Researcher: The target is cat beta-lactoglobulin-1: ATVPLTMDGLDLQKVAGMWHSMAMAASDISLLDSETAPLRVYVQELRPTPRDNLEIILRKWEDNRCVEKKVLAEKTECAAKFNINYLDENELIVLDTDYENYLFFCLENADAPDQNLVCQCLTRTLKADNEVMEKFDRALQTLPVHVRLFFDPTQVAEQCRI

The starting design is a 66-residue minibinder: MEFRVEEVNKGGKDVLAIEIYDDDDDEPVLKAEFINKNDIYFFINTDDPDLIQELFKKAREYLEKQ

This is the structural model for those sequences.
Amino acid sequence: ATVPLTMDGLDLQKVAGMWHSMAMAASDISLLDSETAPLRVYVQELRPTPRDNLEIILRKWEDNRCVEKKVLAEKTECAAKFNINYLDENELIVLDTDYENYLFFCLENADAPDQNLVCQCLTRTLKADNEVMEKFDRALQTLPVHVRLFFDPTQVAEQCRI
Amino acid sequence: MEFRVEEVNKGGKDVLAIEIYDDDDDEPVLKAEFINKNDIYFFINTDDPDLIQELFKKAREYLEKQ
């Protein structure tokens, strides 16, 4: 199985704050092709903790509404990798970030990594940026992702139902 | 509501696209592009959940025919 490349030198405190899920990629269409698909989640905020863990505020469409969920990603020996227990045991891997505009991450299932890989492009603003999207595509080139969703959030009323 | 299936040339490659148009629009509100045999790019410019589900349904149907 191909392992996502990790970002060298991640400064976790600098990823804090508001983010928007502007693109998603997956190893299979079934991971993203329903509004209720478990990994169709939209990141709202990243909150580094004093112990260097990462609290993630996300929104998901459940029960005909956008539900806020809070999950904890626990640090590992690699600064760019976190263990997260969301639905299953998964590893969150930060691929790249410039802290002020974009952040790319993947979630990979510990038991079936090639079959359950979902990656996202997060941005600080809702402004589409072709250079960021090209960087996202390049970051995914060696990964077994075959489906990509691109959103224009200025055209949608509720971001988590897309 | 109009569904179109077109073959377009992108960078020297023929790319199949499924496009969904609102009745009077000249630009699609939803699009799926099939890059090579295995890669799909979805462009989602509407919040209509029924249309979005229809796009995914048509894309799955196309993949099953391959």

How does it sit?

Modeller: All structures and outcomes here are computer predictions, not measurements. The binder's fourth strand pairs with a target strand: I40, F42 and I44 make backbone hydrogen bonds along target H146 to D152. The binder's helix lies alongside, with F56 against target D33 and L149, and R60 in a salt bridge with D33. This design is our first reference.

Researcher: What does I44→F/D47→P/F56→H do?

Modeller: The calculation strongly disfavors it. Binder I44 packed against target F151 and I162, loop residue D47 hydrogen-bonded to target A157's backbone, and F56 covered L149. The mutant has no reliable pose, so new contacts cannot be read.

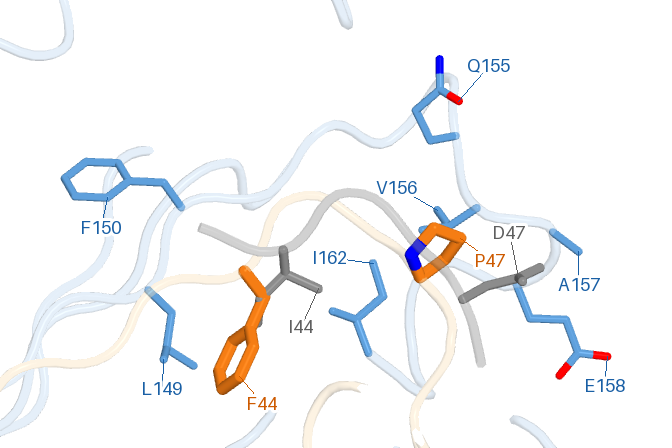
I44→F and D47→P overlaid on the reference pose near target F150, V156 and I162, with old side chains gray, new ones orange and target residues blue. Here and below, any dashes link polar atoms that lie close in one sampled model; the description keeps to bonds found in a majority of the models.

Researcher: And I40→E/F42→L/F56→L?

Modeller: It is predicted to bind far more weakly, with no dependable placement. The paired strand gains a charge, and both rings that lay against target L149 disappear, plausibly costing hydrophobic packing.

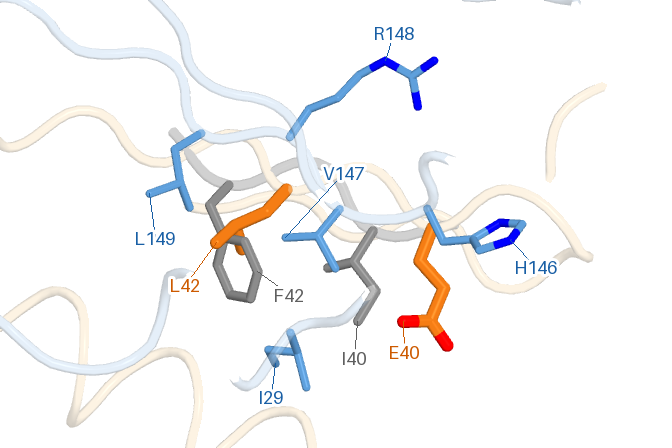
F42→L and I40→E overlaid on the reference pose beside target I29 and H146 to L149.

Researcher: How about D47→M/Q53→Y?

Modeller: This is heavily disfavored, and the model cannot dock it convincingly. Methionine cannot replace D47's side-chain hydrogen bonding, while tyrosine adds bulk where the helix's Q53 only grazed target D33 to E35. Either could matter.

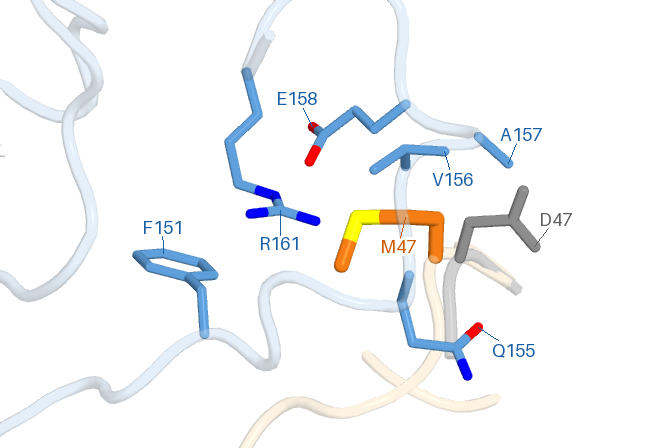
D47→M near target Q155, V156 and A157.

Researcher: What about R60→I/L63→Y, on the helix?

Modeller: Predicted binding is much weaker, and the pose is uncertain. Isoleucine cannot keep the salt bridge to target D33, and tyrosine may crowd target I29, which L63 only brushed.

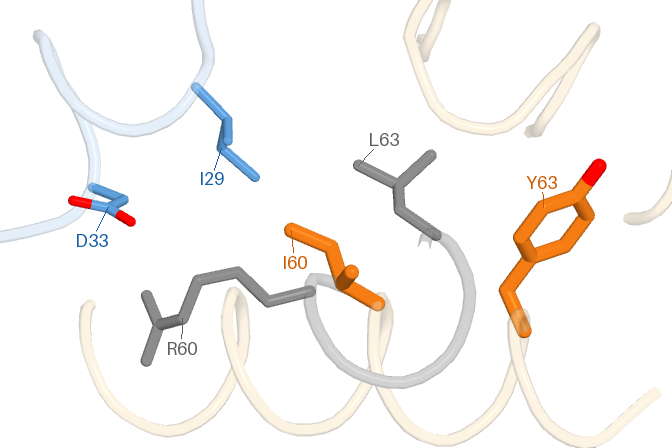
R60→I and L63→Y overlaid on the reference pose by target I29 and D33.

Researcher: And I40→V/F42→I/N45→A?

Modeller: The calculation favors it, making it the reference. The backbone pairing holds, and V40 now packs against target V147. I42 keeps L149 but gives up the old ring's contacts with V147 and I29, while binder F56 picks up I29. In the loop, A45 settles against target D152 and Q155, which asparagine hardly reached. Smaller side chains may allow closer seating, though no mutation is isolated.

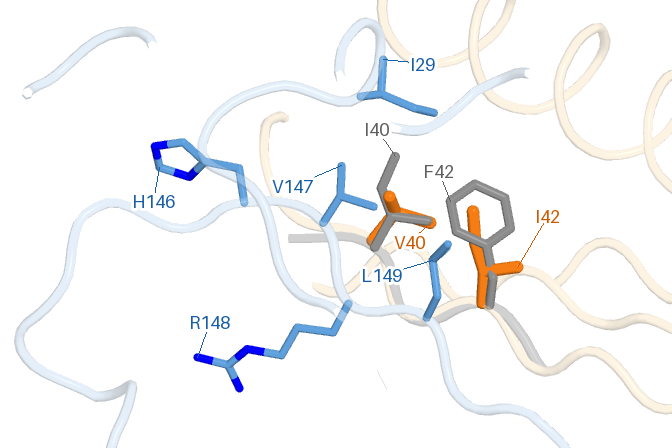
F42→I and I40→V beside target I29, V147 and L149.

Researcher: From there, V40→K/F43→L/F56→Y?

Modeller: It is strongly disfavored, with no trustworthy pose. Lysine brings charge to where valine met target V147, leucine removes the ring lying on target F150, and tyrosine adds a hydroxyl near I29 and L149.

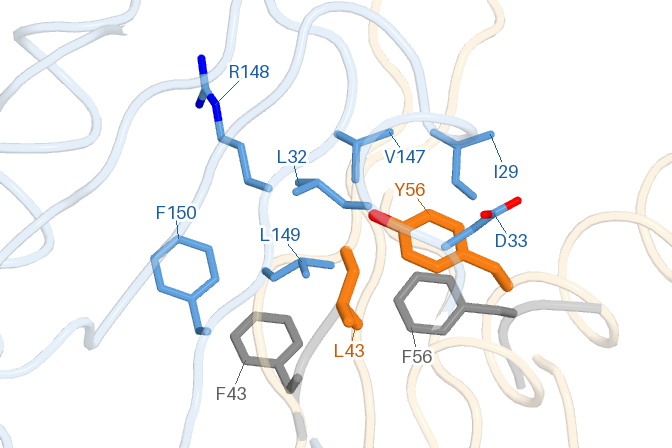
F56→Y and F43→L overlaid on the reference pose among target I29, L149 and F150.

Researcher: What happens with Q53→R/R60→K?

Modeller: This mutant is predicted to bind more tightly and becomes the reference. Q53 had no lasting contact, whereas R53 forms a salt bridge with target E35. K60 preserves the bridge to D33 and also packs against it and I29. Binder I44 gains target L149, and F56 gains L32. Positive charges seem to suit this acidic stretch.

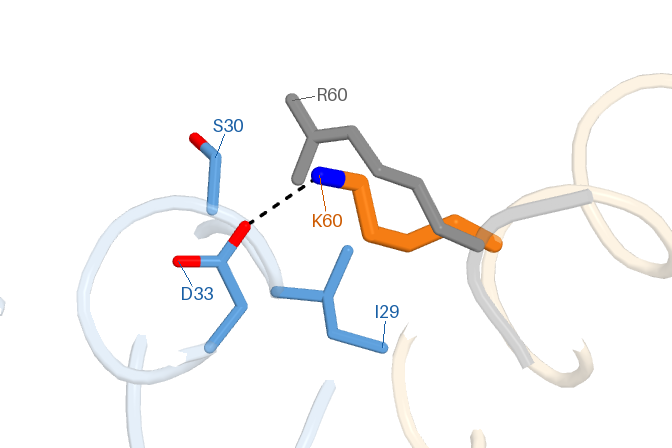
R60→K beside target I29, S30 and D33.

Researcher: And I42→M/D47→H?

Modeller: The calculation disfavors it by a wide margin, leaving the pose unresolved. Flexible methionine may brace the strand against target L149 less well than β-branched isoleucine. D47 by now only skimmed target Q155 to A157 and I162, so its contacts explain little.

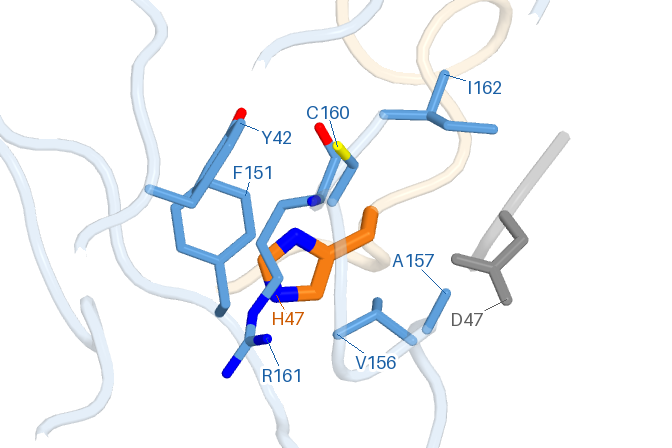
D47→H overlaid on the reference pose near target V156, A157 and I162.

Researcher: What of V40→I/D47→E/F56→Y?

Modeller: Much weaker binding is predicted, without a settled pose. The changes look mild, and the starting design accommodated I40. That casts suspicion on the longer loop acid, or on tyrosine's hydroxyl among target I29, L32 and L149.

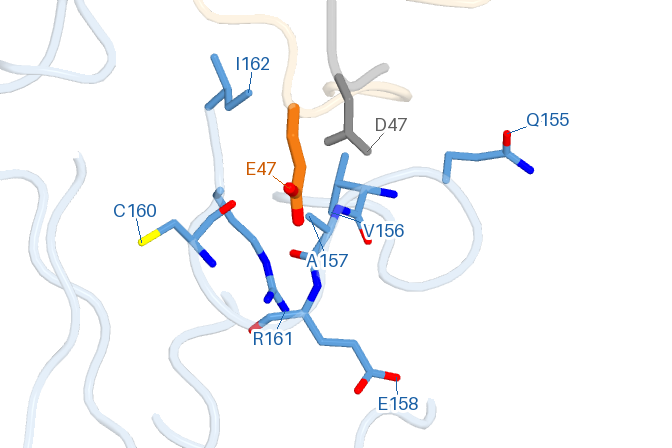
D47→E overlaid on the reference pose near target Q155 to E158.

Researcher: How does F56→M/K60→E fare?

Modeller: It is heavily disfavored and finds no clear placement. Glutamate would face target D33 with a like charge, replacing a salt bridge, and methionine removes the ring from the neighboring hydrophobic patch.

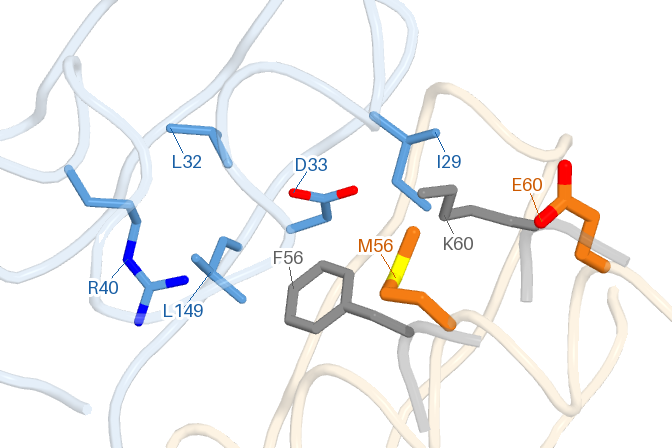
F56→M and K60→E overlaid on the reference pose by target I29, D33 and L149.

Researcher: And V40→K/I42→M?

Modeller: Predicted binding falls sharply, and no reliable pose emerges. The residues packing against target V147 and L149 both become long and flexible. Losing β-branching may weaken the strand pairing even with F56 intact.

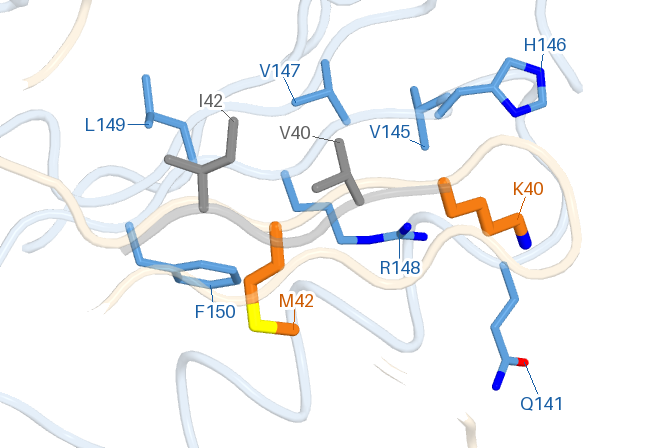
I42→M and V40→K overlaid on the reference pose along target V145 to F150.

Researcher: What about T46→I/I52→L?

Modeller: It is predicted to bind more weakly. Loop residue T46 grazed target Q155 and V156, but isoleucine holds no contact. On the helix, I52 packed against target I162, whereas leucine merely brushes target R40. Binder Y41 also loses its packing with D137. Contacts seem to go without replacement.

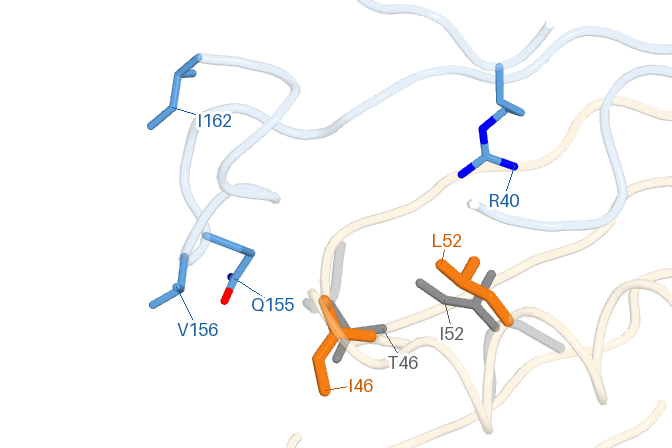
I52→L and T46→I near target R40, V156 and I162.

Researcher: And D39→Q/F56→H?

Modeller: The calculation strongly disfavors this pair and cannot place it securely. It changes the strand residue that hydrogen-bonded to target H146, and puts a smaller, polar ring against I29, L32 and L149, probably a poor match.

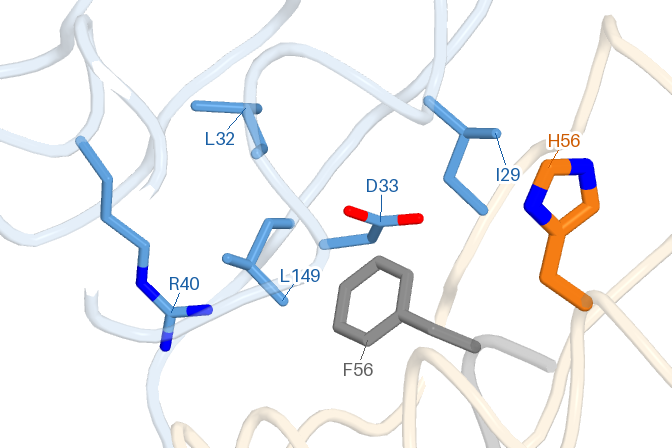
F56→H among target I29, L32, D33 and L149.

Researcher: What about D39→H/V40→M/F56→H?

Modeller: It is predicted to bind far more weakly, again with an uncertain pose. The binder's contacts with target H146 and V147 are both at stake, but the recurring F56→H prevents blaming the strand alone.

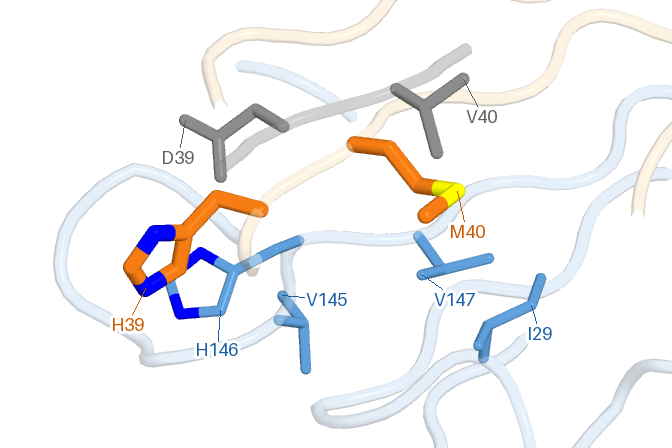
V40→M and D39→H near target V145, H146 and V147.

Researcher: And D47→S/I52→Q?

Modeller: This is favored by the calculation and becomes the reference. Q52 trades packing against target I162 for a hydrogen bond to target R40, which leucine could not offer. S47, like aspartate, makes only glancing contacts, now with Q155 and R161. The new bond is a plausible cause, though serine may contribute.

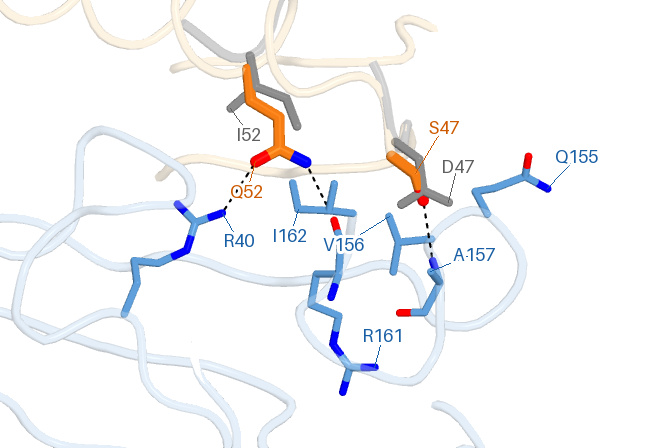
D47→S and I52→Q near target R40, Q155, R161 and I162.

Researcher: How about P49→W/F56→S?

Modeller: Far weaker binding is predicted, with no credible pose. Serine strips away the ring covering target I29 and L149. P49 had no persistent contact, but tryptophan could crowd the interface or alter the helix.

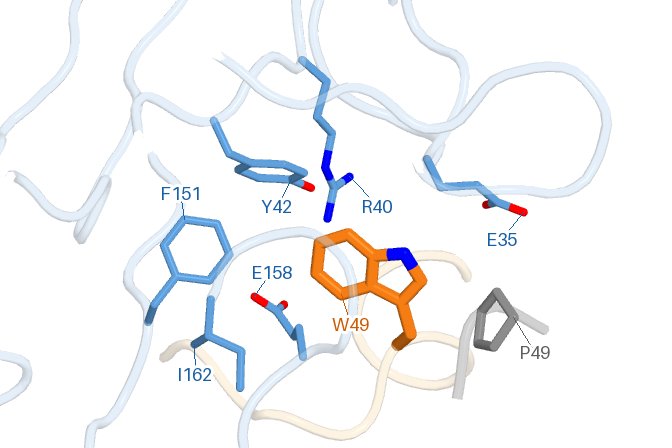
P49→W near target E35, R40 and I162.

Researcher: And D14→N/I20→V/P49→N?

Modeller: Predicted binding is essentially unchanged, so the reference stays. Binder positions 14 and 20, on the second strand, remain off the interface. N49 packs against target E35 and R53 gains S34 and T36, while I42 loses a contact with V147. These shifts may cancel.

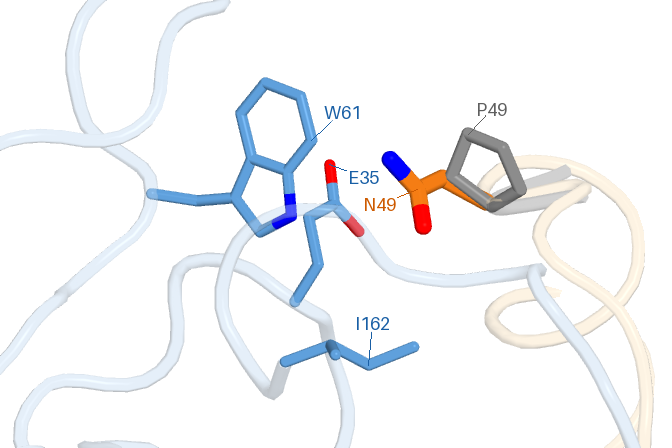
P49→N near target E35, W61 and I162.

Researcher: What does E6→R/Y41→R/F43→W give?

Modeller: The calculation favors it, so it is the new reference. Binder Y41 hydrogen-bonded to target D137; R41 forms a salt bridge there and still packs against R148 and F150, despite R148's like charge. W43 keeps a ring on F150. Binder N38 gains packing with H146, and D39 loses its hydrogen bond to it. Position 6, on the first strand, stays clear of the target. The salt bridge or larger ring may explain the gain.

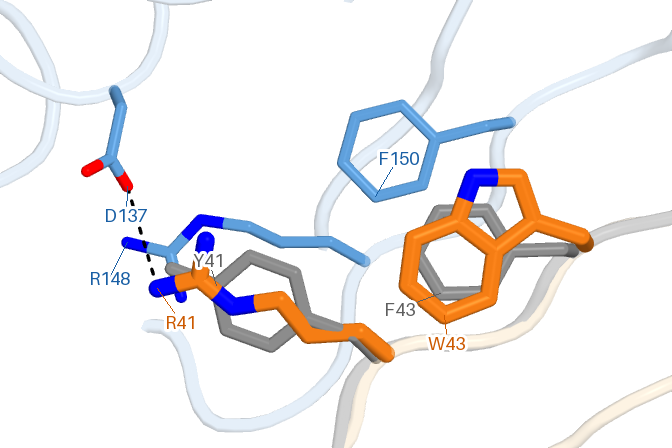
Y41→R and F43→W beside target D137, R148 and F150.

Researcher: Which design is best overall?

Modeller: That last mutant, predicted to bind far more tightly than the starting design, with a confidently modelled interface. Its sequence is: MEFRVREVNKGGKDVLAIEIYDDDDDEPVLKAEFINKNDVRIWIATSDPDLQRELFKKAKEYLEKQ

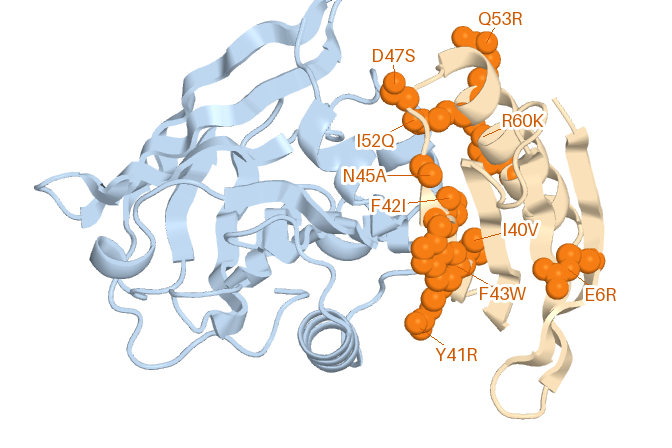
The final complex, with the target pale blue, the binder pale orange and side chains that differ from the start as orange spheres.

Researcher: So what does this target want?

Modeller: The predictions favor a binder strand paired with target H146 to D152. Compact, β-branched V40, I42 and I44 cover target V147, L149 and F151, followed by a small A45. Between them, binder R41 reaches D137 and an aromatic residue at 43 covers F150. Binder D39 ends up bridging to target R148.

On the helix, they favor phenylalanine at 56 against target I29 and L149, a positive charge at 60 for D33, and glutamine at 52 to hydrogen-bond with target E35 and R40. R53 arrived in a favored mutant, but its salt bridge is absent from the final model.

They argue against replacing F56, losing the positive charge at 60, putting long or charged residues at 40, methionine or leucine at 42, and proline or larger residues at 47. Every mutation came with others, so these preferences are inferred from combinations.